Engineer: The starting design is a nanobody against a bacterial mRNA interferase.

Target: MLIPKRGDMYVADLGQGIGSEQANERPVVIIQNNKGNHYADTTIIVPITSQMKAQLPNHVIIHYGILTKYQGCVLTEQIRTISVLRLKKYIGRLSEKDIRRIEKALRISLDMDNKGLK

Starting binder: QVQLQESGGGLVQPGGSLRLSCAASGTSIRLNLMGWYRQAPGKERELVASILQFFPPEYAESVEGRFTISRDNVKNTLYLQMNSLKPEDTAMYYCRDFDTGSWGQGTQVTVSS

Here is the predicted structure of the unmutated complex.
Amino acid sequence: MLIPKRGDMYVADLGQGIGSEQANERPVVIIQNNKGNHYADTTIIVPITSQMKAQLPNHVIIHYGILTKYQGCVLTEQIRTISVLRLKKYIGRLSEKDIRRIEKALRISLDMDNKGLK
Amino acid sequence: QVQLQESGGGLVQPGGSLRLSCAASGTSIRLNLMGWYRQAPGKERELVASILQFFPPEYAESVEGRFTISRDNVKNTLYLQMNSLKPEDTAMYYCRDFDTGSWGQGTQVTVSS
Repeated sequence: MLIPKRGDMYVADLGQGIGSEQANERPVVIIQNNKGNHYADTTIIVPITSQMKAQLPNHVIIHYGILTKYQGCVLTEQIRTISVLRLKKYIGRLSEKDIRRIEKALRISLDMDNKGLK
Repeated sequence: QVQLQESGGGLVQPGGSLRLSCAASGTSIRLNLMGWYRQAPGKERELVASILQFFPPEYAESVEGRFTISRDNVKNTLYLQMNSLKPEDTAMYYCRDFDTGSWGQGTQVTVSS
């Protein structure tokens, strides 16, 4: 059985989507904790697009590849749980720095640090 | 049994063009990280270009704008279109499949007047 690890990138088949949803085969980053990854049949991902996006605090530009010239935009607002059966191909692993940048962007997407609730 | 077979090398004048092919068998290249390397006499092998599904290709600075990497998933073949060739491009060119670690045997490109 495939056991993904947090920070790994895979090609995943996300299936059909509607509108601006990231869909079909595309790269994703595994963001679920590794205890969950070890024991569960599902994992949690954020998709990557090669399309140029507006610079938003919940988007993270990463560089990958042999020459570090593959550029991708991680869309943390499109966080999704998927079955590990949707993972088709391991394609690499993000640096710890990029993982932390994604973590910060996730907090923005999920409003985790907002203390202004009134 | 992964095998990579390059072809398309040859002798060409400066400014000319060549198209290299790398036919793959024993693996599908569609989702694999694939690349072209070259090695000139007395130098280390260097990456020229790489391609991975869903990303724009990478190119070494020395060839950007002149070379184009591509693939045909039906023929399971990787290509390198080389335009505006210079004597400095003279080298043995190798196809690599990074996922399997496989190399081809190479094809010679010689650019001389």

How does it sit?

Analyst: All structures and binding effects here are computed, not measured, and may be mistaken. Numbering is sequential along each chain, not by antibody convention.

The binder's CDR2 gathers around target Y70, lays F54 and F55 against target P27, and hydrogen-bonds through E58 to the backbone of the target's I66–K69 loop. CDR1 and CDR3 both reach target I66 and K89.

Engineer: Binder S50, L52, F55 and E58 all touch target Y70. In what direction, if any, would S50I, L52I, F55W and E58I move binding?

Analyst: Sharply downward from the start, by prediction, with no reliable pose. Isoleucine cannot make the side-chain hydrogen bonds of binder S50 or E58, which may contribute.

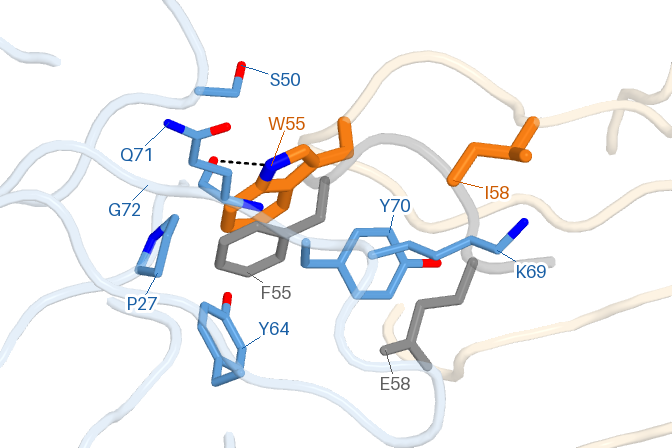
F55W and E58I near target P27, K69 and Y70, with old side chains gray, new ones orange and target residues blue. Each close-up shows one of several predicted models, with close polar atoms joined by dashes; some don't hold up in repeat predictions, and the text doesn't count them.

Engineer: Binder L33 and F98 touch target I66, L52 touches target Y64 and Y70, and G101 has no steady partner. Does the L33V, L52R, F98H, G101D design enhance binding?

Analyst: No, predicted binding falls steeply, and its placement is uncertain. Burying arginine among the target's tyrosines could be costly, though no swap is isolated.

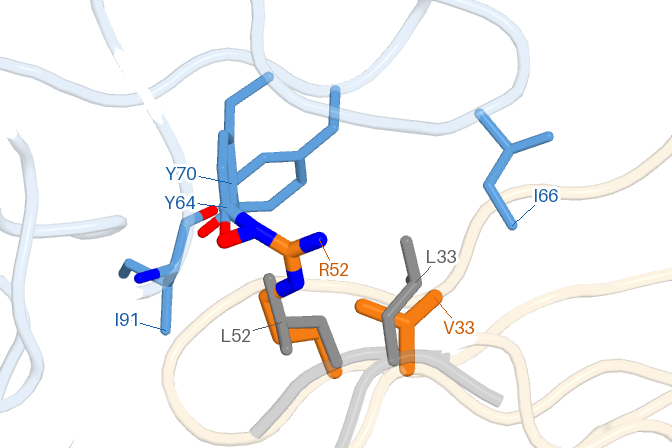
L52R and L33V near target Y64, I66 and Y70.

Engineer: Binder N32 hydrogen-bonds to target K89, while L52 lies against those tyrosines. What is your best estimate: do N32L and L52W strengthen, weaken or preserve binding?

Analyst: They weaken it greatly, by this estimate, and no clear pose emerges. Leucine lacks the bonding amide, and tryptophan may be too large.

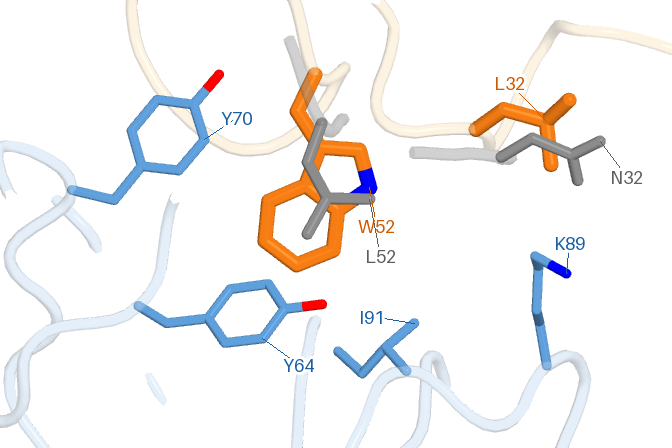
L52W and N32L near target Y64, Y70 and K89.

Engineer: Does F98H alone, changing the ring against target I66, reduce affinity?

Analyst: No, predicted affinity stays about the same, so the start remains the running best. Histidine still rests on target I66, suggesting a more polar ring serves too.

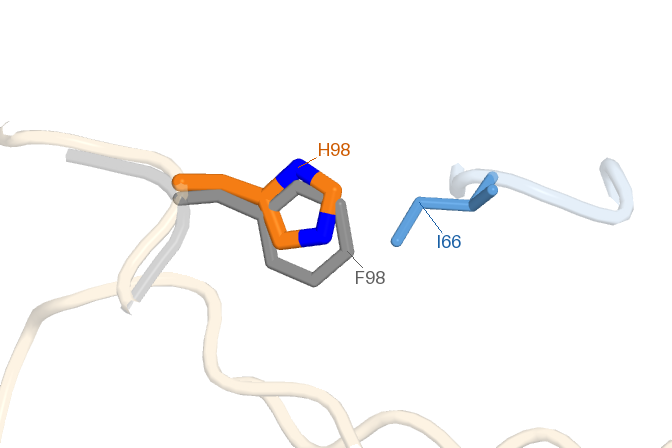
F98H beside target I66.

Engineer: Binder F55 touches target P27, Y70 and Q71, and F98 touches target I66. Which way, if any, would F55L with F98L move binding?

Analyst: Downward, as modelled. Binder L55 trades target Q71 for I91, and L98 only grazes target I66. Binder L52 gains target K89 and P56 engages target Y70, but CDR1 loses its links to target E25 and K89. The smaller side chains seem to reseat the binder less favorably.

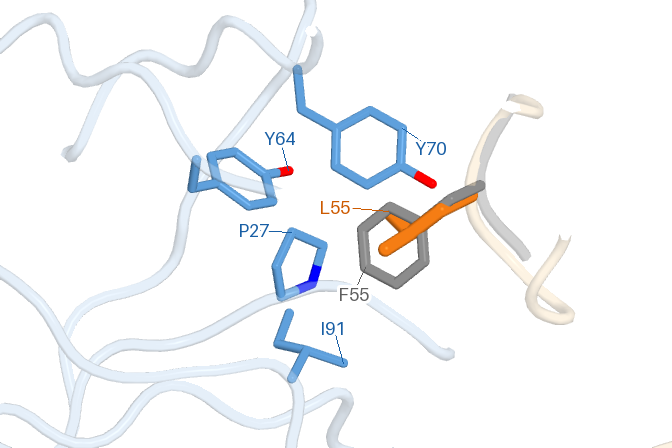
F55L near target P27, Y70 and I91, with the old binder laid onto the new pose.

Engineer: Next to that same F55, binder P56 brushes target S50 and Y70. Does F55Y with P56K enhance binding?

Analyst: No, it is predicted to reduce binding severely. Without a dependable pose, contacts cannot say whether the hydroxyl or the lysine is responsible.

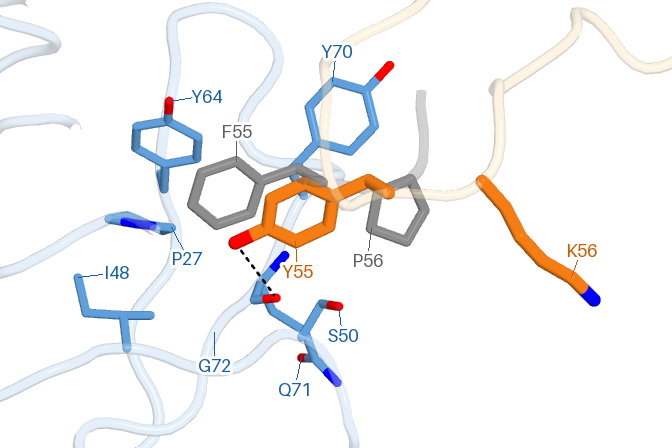
F55Y and P56K near target P27, S50, Y70 and Q71.

Engineer: Binder I51 bonds through its backbone to target Y70, and F54 covers target V11, E25, R26 and P27. Would you estimate that I51W and F54T, plus F55N and E58I at the Y70 contact, strengthen, weaken or preserve binding?

Analyst: They weaken it greatly, by this estimate, leaving no trustworthy pose. Removing both phenyl rings and the loop-binding carboxylate probably strips away too much.

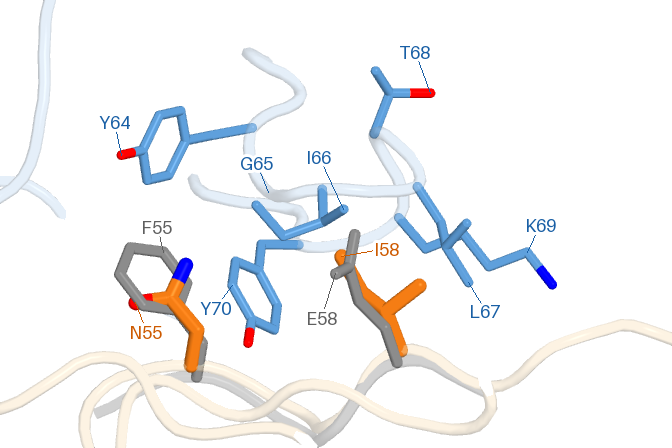
E58I and F55N near target I66 through Y70, with the variant laid onto the earlier design's pose.

Engineer: Binder L33, L52 and, faintly, P56 meet target Y70, while E58 holds the adjoining loop. Do L33V, L52I, P56N and E58K reduce affinity?

Analyst: Yes, computed affinity drops a long way, and the pose is unresolved. One suspect is lysine, which cannot accept hydrogen bonds from backbone amides as glutamate can.

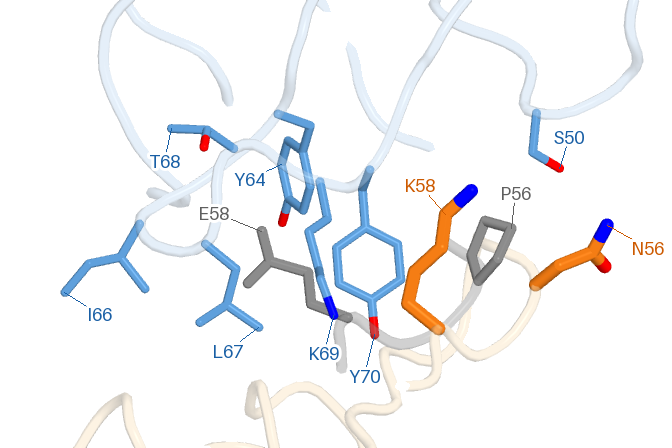
E58K and P56N near target S50 and I66 through Y70.

Engineer: Binder R30 forms a salt bridge with target E25, F54 and F55 cover target P27, and P57 skims target Y70. Where would R30I, F54P, F55L and P57F move binding, if anywhere?

Analyst: Far downward, in the prediction, with no settled placement. Losing the charge pair and both rings over target P27 is a plausible cause.

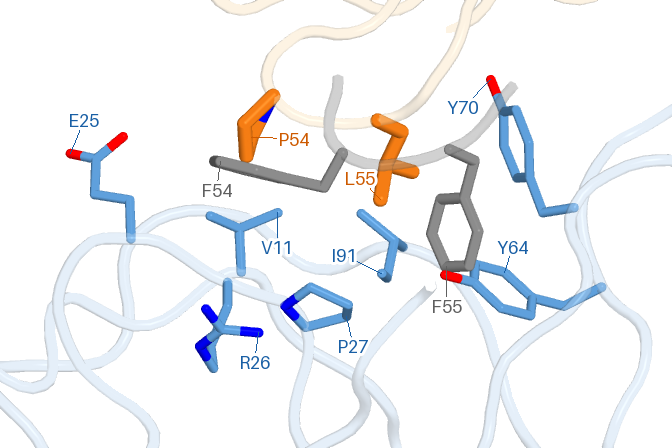
F55L and F54P near target V11, E25, P27 and Y70.

Engineer: Does N32Y, replacing the asparagine that hydrogen-bonds to target K89, enhance binding?

Analyst: No, it reduces predicted binding. Tyrosine leans on target K89 without that bond, though binder S50 gains a backbone bond to target Y70. Packing seems a poor substitute for the polar contact.

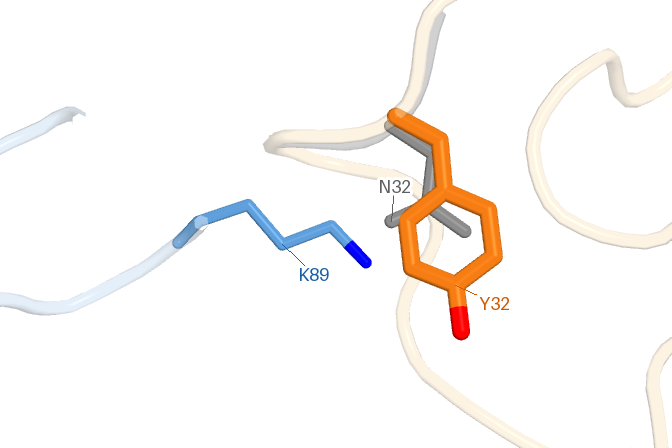
N32Y beside target K89.

Engineer: Binder D99 forms a salt bridge with target K89, F54 and F55 meet target P27, and E58 holds the target loop. By your estimate, do F54W, F55Y, E58W and D99E strengthen, weaken or preserve binding?

Analyst: They weaken it heavily, by this estimate, with no credible pose. D99E keeps its charge, but the larger rings may crowd the interface, and E58W removes the carboxylate.

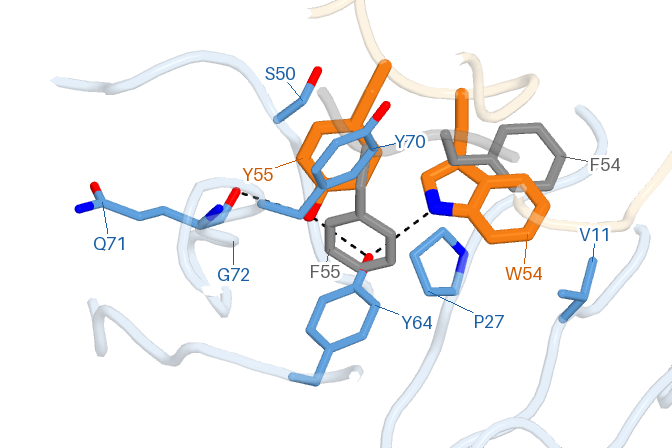
F54W and F55Y near target V11, P27 and Y70.

Engineer: Still working from the start, where binder P56 hardly reaches target S50 and Y70, does P56R reduce affinity?

Analyst: No, it raises predicted affinity and becomes the running best. Arginine only brushes target Y70, but binder S50 gains a backbone bond to that residue. Removing proline may let CDR2 settle better.

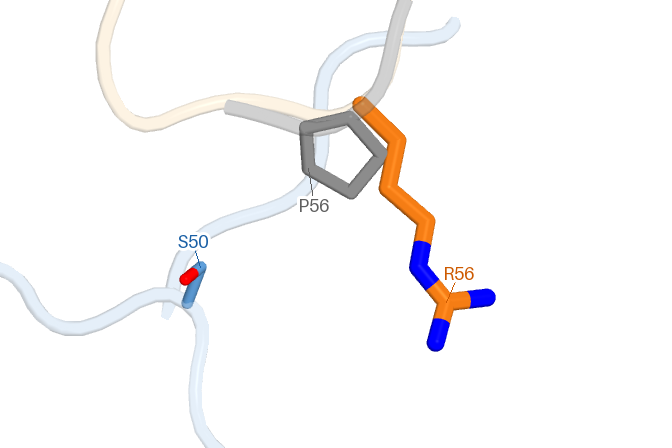
P56R near target S50.

Engineer: Binder R56 now brushes target Y70, Q53 grazes target E25, F98 touches target I66, and S28 has no steady partner. In what direction, if any, would S28N, Q53S, R56N and F98H move binding?

Analyst: Upward, by prediction, and all four carry forward. Binder N28 and S53 make no lasting contact, while N56 and H98 keep their predecessors' partners. Binder R30 no longer sits near target K88, perhaps easing repulsion, but no single swap earns the credit. Position 56 apparently needs no positive charge.

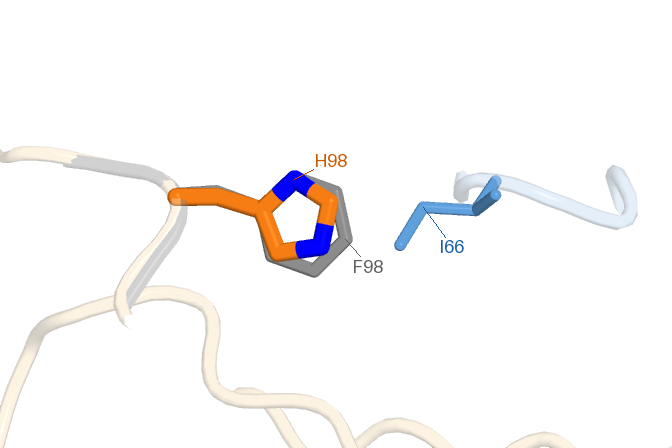
F98H beside target I66.

Engineer: Binder F55 still lies against target P27, Y70 and Q71. Does F55Y alone enhance binding?

Analyst: No, modelled binding falls far below the running best. Tyrosine keeps the same partners, so the contacts don't explain it. Its hydroxyl may be buried without a hydrogen bond, which could also have hurt the earlier designs carrying it.

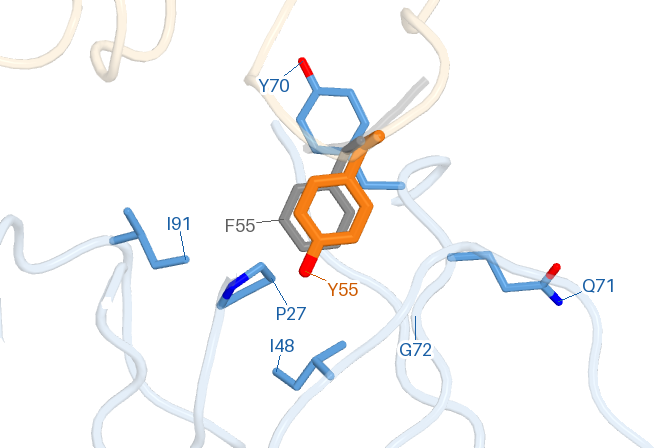
F55Y near target P27, I48, Y70 and Q71.

Engineer: Binder L33 rests on target I66 and Y70. Do you expect L33A to strengthen, weaken or preserve binding?

Analyst: Weaken it greatly, by this estimate, so leucine stays. Alanine makes no steady contact, and binder S50 loses its backbone bond to target Y70. A methyl group is probably too short to reach this hydrophobic patch.

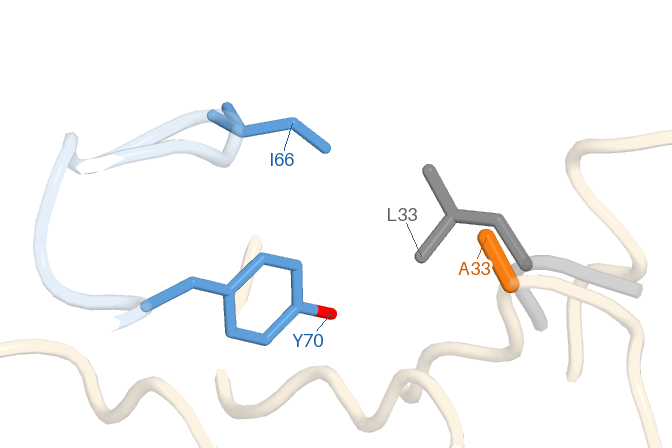
L33A near target I66 and Y70.

Engineer: Binder F54 covers target V11 and E25 through P27, and Y59 bonds through its backbone to target K69. Do F54Y and Y59I reduce affinity?

Analyst: No, they raise predicted affinity, and both are kept. Binder Y54 gives up target R26 but hydrogen-bonds to target E25, and I59 retains the backbone bond. Binder E64 loses its salt bridge to target K69, and R30 again nears target K88. The new hydrogen bond may outweigh these costs, although Y59I could contribute too.

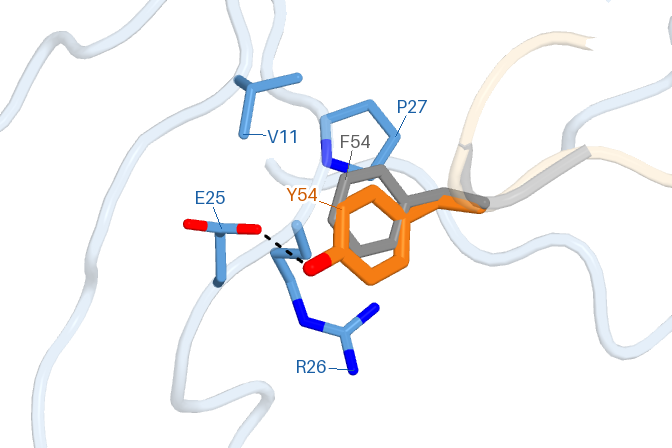
F54Y near target V11, E25, R26 and P27.

Engineer: Which design is best overall?

Analyst: That one, carrying S28N, Q53S, F54Y, P56N, Y59I and F98H. It is predicted to bind far better than the start, with a confidently modelled interface.

Final binder: QVQLQESGGGLVQPGGSLRLSCAASGTNIRLNLMGWYRQAPGKERELVASILSYFNPEIAESVEGRFTISRDNVKNTLYLQMNSLKPEDTAMYYCRDHDTGSWGQGTQVTVSS

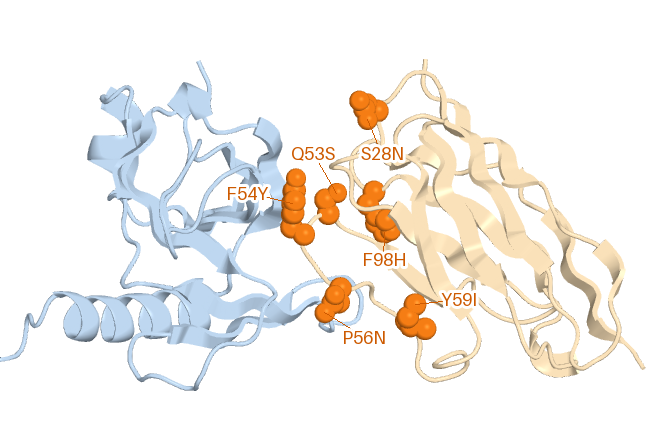
The final complex, target pale blue and binder pale orange, with side chains that differ from the start as orange spheres.

Engineer: What does this target want from a binder?

Analyst: The predictions favor hydrophobic packing around target Y70 from binder L33, L52 and F55, with S50 hydrogen-bonding to that tyrosine and E58 to the neighboring loop. Single swaps support L33 and F55, whereas the others change only in combinations.

Around that core, they favor polar partners: binder R30 and Y54 for target E25, and binder N32 and D99 for target K89. Binder position 98 accepts phenylalanine or histidine, and position 56 appears better with arginine or asparagine than proline.

They disfavor alanine at binder 33, tyrosine at 32 or 55, and replacing several core contacts at once. An added hydroxyl seems welcome where it finds a partner, as binder Y54 does in target E25.